The target is ScmC, a SynChlorMet cassette protein from Eubacterium, and the sequence used here may be a single domain of it. The site is a mostly helical stretch near its C-terminus, with both nonpolar and charged side chains.

Target sequence: MKVYKFGDIPVGVETRGVYFNDNCINYLAEKAKPEFVIKATDKDLEFEQMQSEDDQTYPKSYLEFIALYRKFCEKAIDYGVILVHGSVLEIDGKAYMFSAPSGTGKSTHAKLWRDCFGDRVTMINDDKPLIKFREDGIYAYGTPWDGKHHLSTNMKAKLAGICFLHQAKENHIEKATKENAVKHLMNQVYRPRDIMAMSKTLEYVDKIVNEIPIYEMGCNISKEAAAVAYDAMKDGTL

Starting design, a 77-residue minibinder: MSKFLILFKLLKEFAKELREELKKGKDIEEFLEKFEEFLEIIASSDDDDDEYIKVAEDFQQEMYEKLKEYVKKKKKK

Predicted starting complex, target first:
Amino acid sequence: MKVYKFGDIPVGVETRGVYFNDNCINYLAEKAKPEFVIKATDKDLEFEQMQSEDDQTYPKSYLEFIALYRKFCEKAIDYGVILVHGSVLEIDGKAYMFSAPSGTGKSTHAKLWRDCFGDRVTMINDDKPLIKFREDGIYAYGTPWDGKHHLSTNMKAKLAGICFLHQAKENHIEKATKENAVKHLMNQVYRPRDIMAMSKTLEYVDKIVNEIPIYEMGCNISKEAAAVAYDAMKDGTL
Amino acid sequence: MSKFLILFKLLKEFAKELREELKKGKDIEEFLEKFEEFLEIIASSDDDDDEYIKVAEDFQQEMYEKLKEYVKKKKKK
């Protein structure tokens, strides 16, 4: 068993092989006391394989890596930590999150920020970040579950805003209505199996919508899209 | 307030109340009956915003199924 820290939560992890440990090495917390322990059973691996939308059979090591994150995310809700699917980047100490349905271009938009702003941009996470409710604000955290390009950093930053993307000819960003913000977040948040955790998740979604500026953006694939988004989101001036 | 936001607010408050009653060890069968009545009232409301209502309804249905399984599990104890 090794102890890792995700979302500032120390967790003991029992693994069958080394794949999880190798992918999570930057998150080792060898001297921390775990809050809880997770392991994946054969049934857990079968469940993850059945959740696959394609017909591919995945290696057990990969299925274990995914299953352990699900188990972590289920328990993390009790600690004020939720998973929201998206791309998170940091400029000048603030986190900016972009989310969209799969295949709509969140990672592409994050790349436009890297192209536009260069070394000012740090990728916190490009797929499955954690959002934590802290005493001084709401923070986004990097994790090893970081998408096909493996873009993440073991860091946190205060969330300045969340922007939901759709494709458009011209770049246009606006504040989301509260209704649309809730709908978009509900579609991208991890939904736990436990009813008590689901109840807390609903409260967390409501809190995010009321405390974090939420935007909708029609965007194209030009660097202008990054500039338009940053100008709107950096000071909350919309 | 849109019908969707009203539904979301009501679902949130119901889930919070259920959580508090479960912590006290109370029988939740009566809450499930009231939840079913509540869902029926909301479902009968005349609202044409199907895209947003669909998301809310799918989420409420998921919550309802979880509550049913919880009650079934407690009865076996």

All structures and outcomes below come from computational prediction, and none has been measured. Each step edits the best design so far and is compared with it. Edited positions always belong to the binder.

## Step 1: positions 63 and 67

M to A at position 63, together with L to S at position 67, ranks worse than the start. Both edits shrink nonpolar side chains in helix 3. Neither design is placed reliably on the target, so contacts cannot explain the difference, and the edits are dropped.

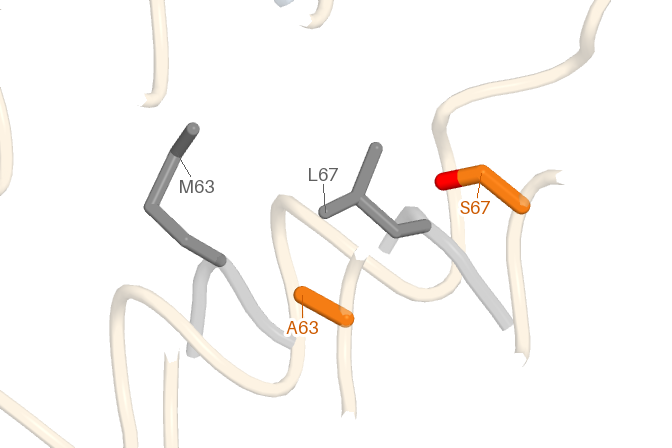
M to A at position 63 and L to S at position 67, with the old binder overlaid on the new pose; old side chains are gray, new ones orange and target residues blue, though none is near enough to appear here. Here and below, any dashes link polar atoms that lie close in one sampled model; the text goes by what most predictions agree on, which may be fewer bonds.

## Step 2: positions 15 and 59

With A to P at position 15 and F to W at position 59, the design scores below the start. Its placement is again uncertain. Proline may disrupt helix 1, but its effect cannot be separated from that of the larger ring in helix 3.

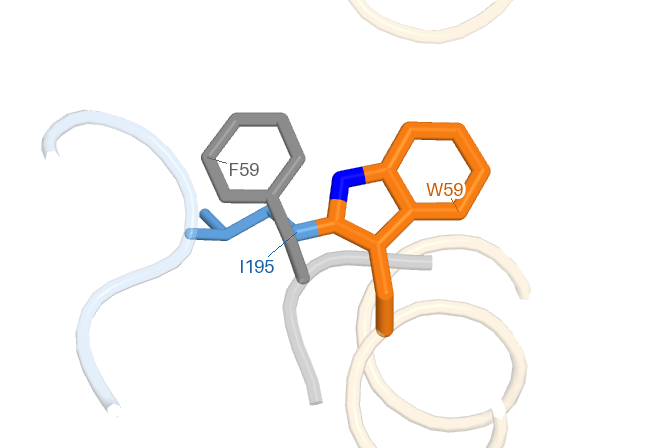
F to W at position 59 beside target I195, with the old binder overlaid on the new pose.

## Step 3: positions 8 and 11

F to V at position 8 and L to W at position 11 are together expected to reduce affinity. They redistribute bulk along helix 1, but there is no dependable pose to interpret. The start remains the best design so far.

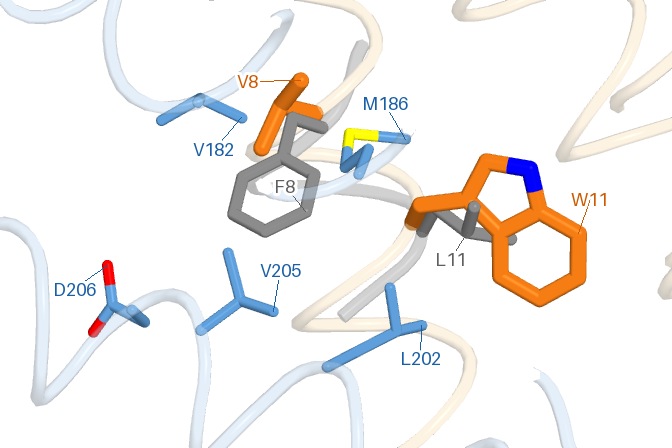
F to V at position 8 and L to W at position 11, with target V182, M186, L202, V205 and D206.

## Step 4: position 62

E to L at position 62 is predicted to bind better. The binder now has a well-defined placement, with L62 in helix 3 resting against target R193, I195 and M198. Leucine plausibly suits the two nonpolar residues and the arginine's hydrocarbon stem, where burying a glutamate would be costly. This edit is carried forward.

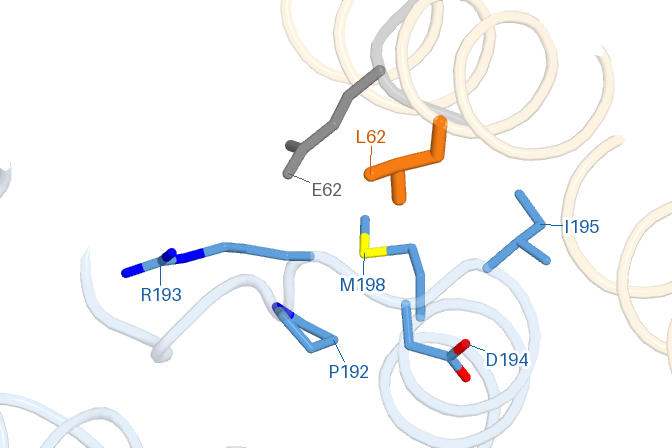
E to L at position 62 among target P192, R193, D194, I195 and M198, with the old binder overlaid on the new pose.

## Step 5: position 22

L to I at position 22 is inferior by the score. L22 in helix 1 touches target M196, whereas the variant cannot be positioned with confidence. Isoleucine is as large as leucine but branches nearer the backbone, which may suit the helix or this contact less well. Leucine stays.

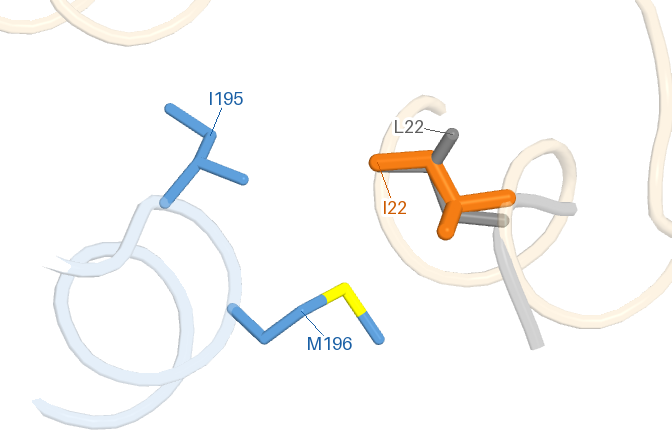
L to I at position 22, next to target I195 and M196.

## Step 6: positions 15 and 49

A to D at position 15, paired with D to M at position 49, ranks far worse. Beforehand, A15 lies against target S199 and makes a backbone hydrogen bond to it, while loop residue D49 forms a salt bridge with target K183, close to the like-charged E179. Afterward, the pose is uncertain. A charge crowded against S199 or the removal of the bridge could be responsible, and neither edit is kept.

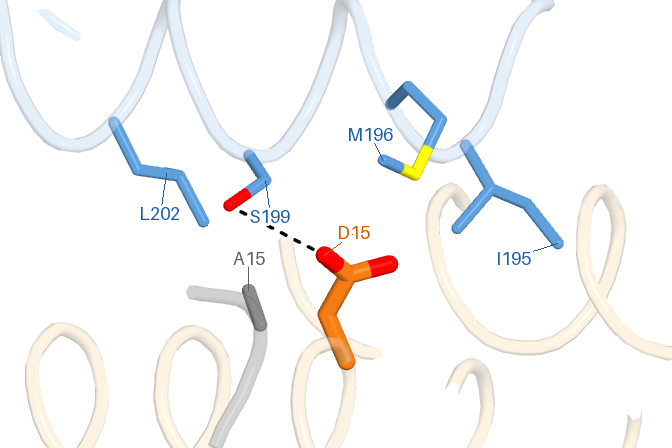
A to D at position 15, with target I195, M196, S199 and L202.

## Step 7: position 16

K to L at position 16 is predicted to bind far worse and is discarded. K16 in helix 1 only grazes target S199 and E203, yet the leucine variant has no reliable placement. Such light contacts do not explain so large a loss.

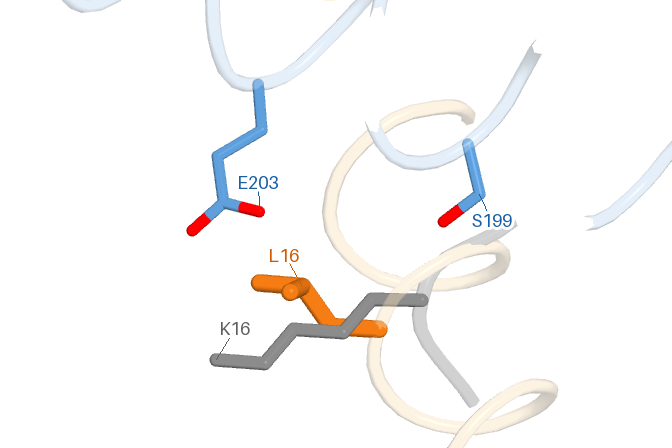
K to L at position 16, near target S199 and E203.

## Step 8: positions 51 and 59

E to R at position 51 plus F to M at position 59 scores far below the best design so far. In helix 3, E51 had rested on target K183 and F59 on target I195, but the new arrangement is uncertain. Arginine may repel the lysine, and flexible methionine may replace a flat ring poorly. Both edits are dropped.

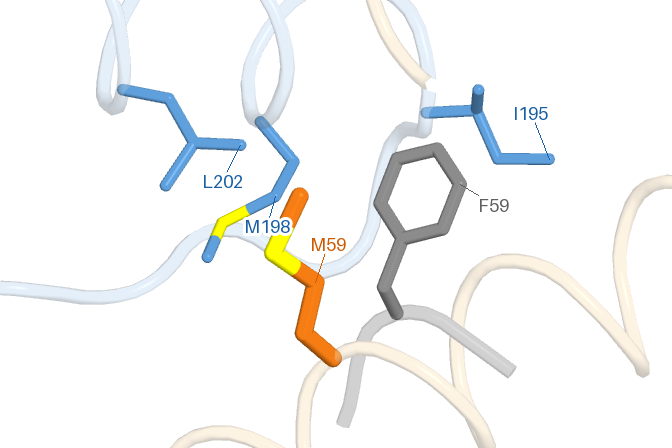
F to M at position 59, with target I195, M198 and L202.

## Step 9: positions 8 and 55

F to W at position 8 and V to I at position 55 are together expected to enhance affinity greatly. W8 keeps the phenylalanine's contacts with target V182, M186 and L202, extends to V205 and D206, and hydrogen bonds to D206. I55, like the valine before it, lies against target M186. Elsewhere, binder E51 gains a salt bridge to target K183, and target L202 gains contact with binder F59 while losing it with binder K12.

Tryptophan offers a broad ring and an NH donor, a plausible match for a nonpolar patch edged by aspartate. Neither edit is tested alone, however, so the gain belongs to the pair. Both are carried forward.

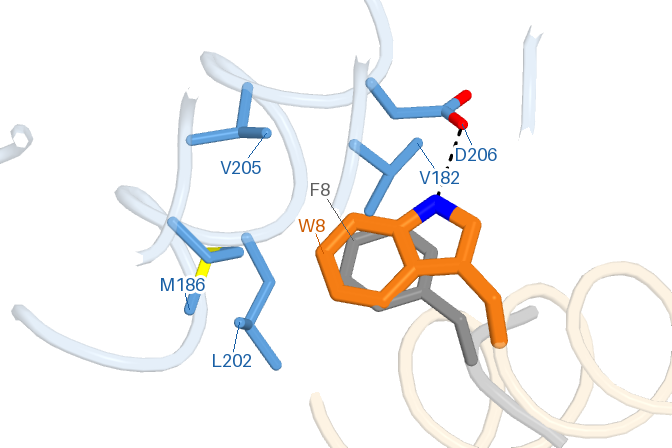
F to W at position 8, among target V182, M186, L202, V205 and D206.

## Step 10: positions 22 and 59

L to V at position 22 with F to V at position 59 is far inferior by the score. V22 still reaches target M196, but V59 retains only M198 of the ring's target partners, giving up I195 and L202. Binder K12 also loses contact with target E203, and binder E51 its bridge to target K183. Thinner coverage of the nonpolar surface is a likely cause, and the pair is dropped.

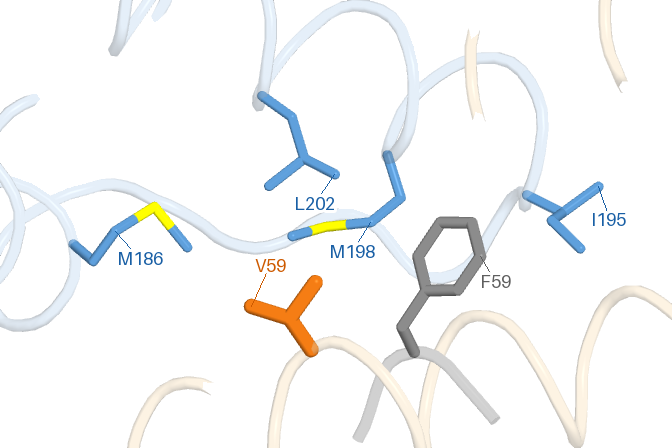
F to V at position 59, with target M186, I195, M198 and L202.

## Step 11: positions 19 and 62

After R to F at position 19 and L to Y at position 62, the design ranks far worse. R19 had lain along target M196, S199 and K200, with a hydrogen bond to S199 and a salt bridge to E203. Phenylalanine can form neither bond, and tyrosine may be too bulky for leucine's place by target R193, I195 and M198. The variant's pose is too uncertain to settle this, and neither edit stays.

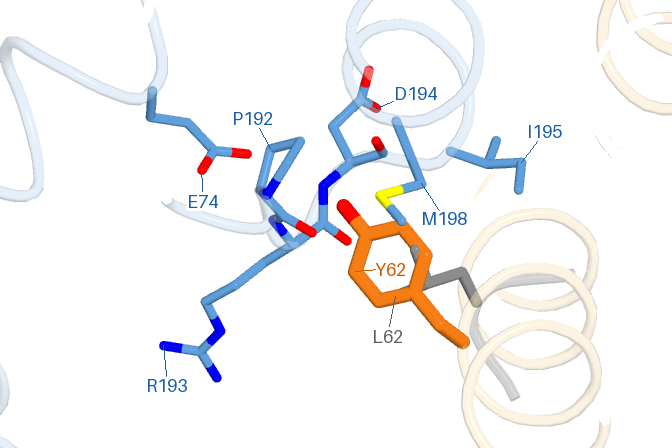
L to Y at position 62, with the variant overlaid on the earlier pose beside target E74, P192, R193, D194, I195 and M198.

## Step 12: position 63

M to A at position 63, now on its own, is expected to reduce affinity sharply. Alanine still touches target I195, but other contacts disappear: binder K12 with target E203, binder F59 with target M198, and the bridge from binder E51 to target K183. Methionine, which is retained, may help hold the helices in position across the site.

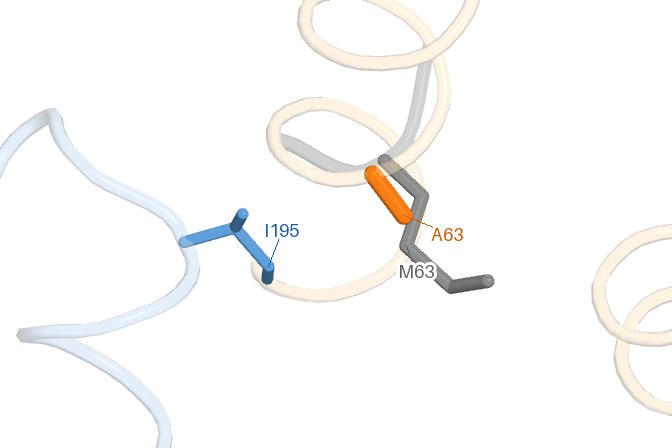
M to A at position 63, beside target I195.

## Step 13: position 15

A to Q at position 15 scores far below the best design so far. The close fit of A15 against target S199, with its backbone hydrogen bond, gives way to an uncertain pose. Helix 1 probably passes too near the target here to admit a long side chain, and alanine stays.

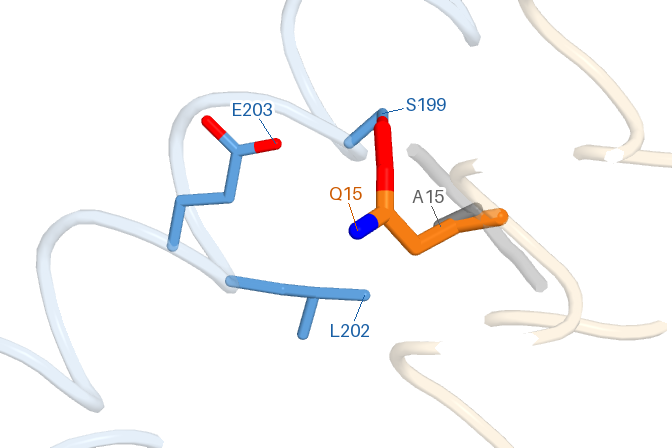
A to Q at position 15, with target S199, L202 and E203.

## Step 14: positions 16 and 19

The combination of K to Q at position 16 and R to D at position 19 is predicted to bind much worse. Q16 brushes target S199 and E203 as lysine did. D19 keeps only target M196, losing the contact with K200 and the bonds to S199 and E203. Binder A15 also loses its hydrogen bond, and W8 no longer rests against target D206. A short acid seems poorly suited to the neighborhood of E203, though the edit at 16 may contribute. Both are discarded.

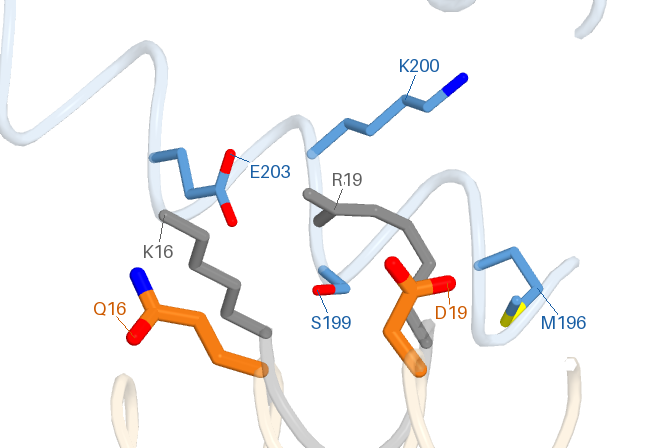
R to D at position 19 and K to Q at position 16, with target M196, S199, K200 and E203.

## Step 15: positions 4 and 15

F to Y at position 4 alongside A to S at position 15 ranks far worse. Y4 keeps target E179, V182 and K183, S15 adds a hydrogen bond to target S199, and binder L62 gains target M186 and R191. Meanwhile, binder D49 loses its bridge to target K183, and binder E51 stops resting on that lysine and replaces D49 near the like-charged target E179. These mixed changes do not clearly explain the size of the loss. Neither edit is kept.

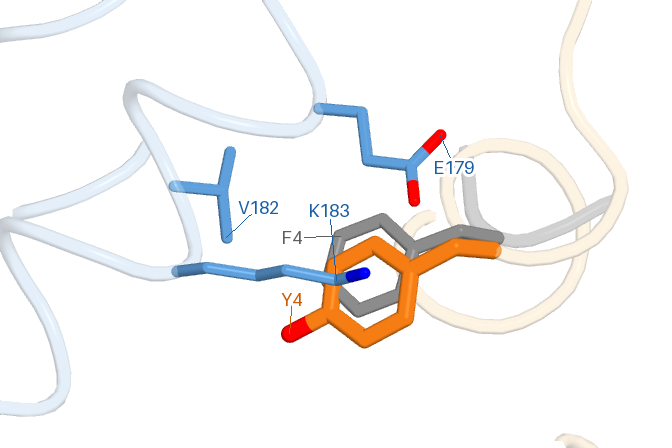
F to Y at position 4, with target E179, V182 and K183.

## Step 16: position 2

S to T at position 2 leaves the ranking about the same. Either loop residue hydrogen bonds to target E179, so the extra methyl group appears to add little. Serine stays.

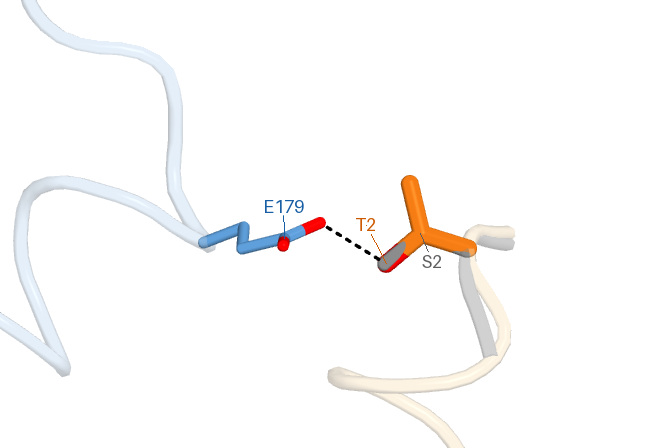
S to T at position 2, beside target E179.

## Step 17: positions 12 and 23

K to R at position 12 with K to E at position 23 scores about level with the best design so far. R12 keeps lysine's contacts with target E203 and D206, including the D206 salt bridge, and adds contact with L202 and a bridge to E203. Binder R19 loses its own bridge to E203, so the changes may cancel. Position 23 touches target M196 with either charge. The pair is not adopted.

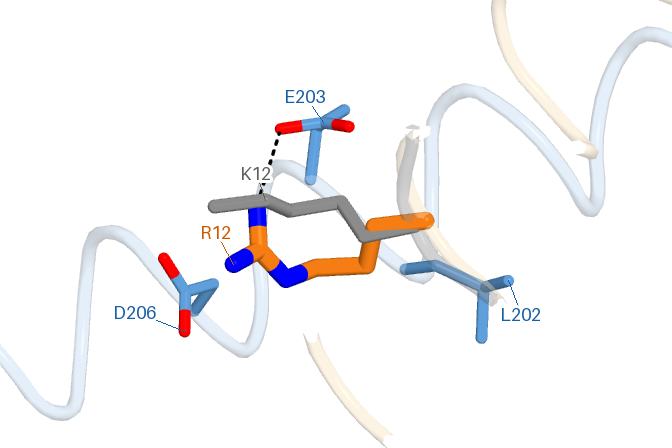
K to R at position 12, with target L202, E203 and D206.

## The final design and what the target wants

The best design overall comes from step 9 and carries F to W at position 8, V to I at position 55 and E to L at position 62. It ranks far better than the start, and its interface is predicted with confidence.

Final sequence: MSKFLILWKLLKEFAKELREELKKGKDIEEFLEKFEEFLEIIASSDDDDDEYIKIAEDFQQLMYEKLKEYVKKKKKK

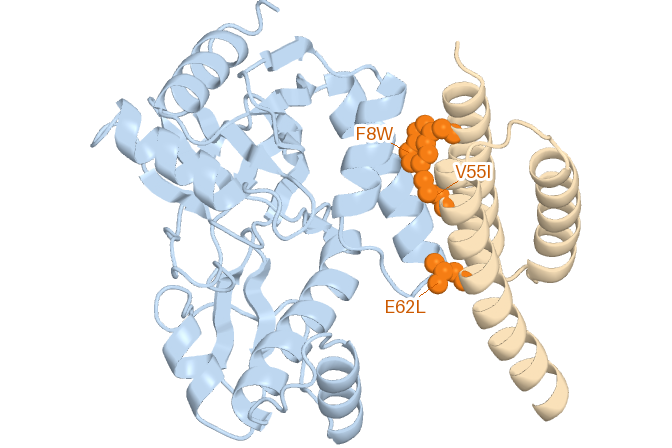
The whole final complex, with the target pale blue, the binder pale orange and side chains that differ from the start shown as orange spheres.

The predictions favor two binder helices covering the target's nonpolar surface. On helix 3, this means leucine at 62, phenylalanine at 59 and methionine at 63, gathered around target I195 and M198. Tryptophan at 8 and isoleucine at 55, favored as a pair, meet at target M186, and the tryptophan reaches on to D206. Further along helix 1, the preferred residues are a small alanine at 15 against target S199 and leucine at 22 against target M196.

Around this core, the favored design pairs opposite charges: binder K12 and R19 with target D206 and E203, binder D49 and E51 with target K183, and binder D58 with target R191. Lysine at 16 is preferred to leucine for reasons the contacts leave unclear. Threonine at 2 is tolerated, as is arginine at 12 together with glutamate at 23.

The predictions argue against glutamate at 62, isoleucine at 22, alanine at 63 and enlarging position 15. Replacing R19 or F59 also looks unfavorable, although that evidence comes only from paired edits.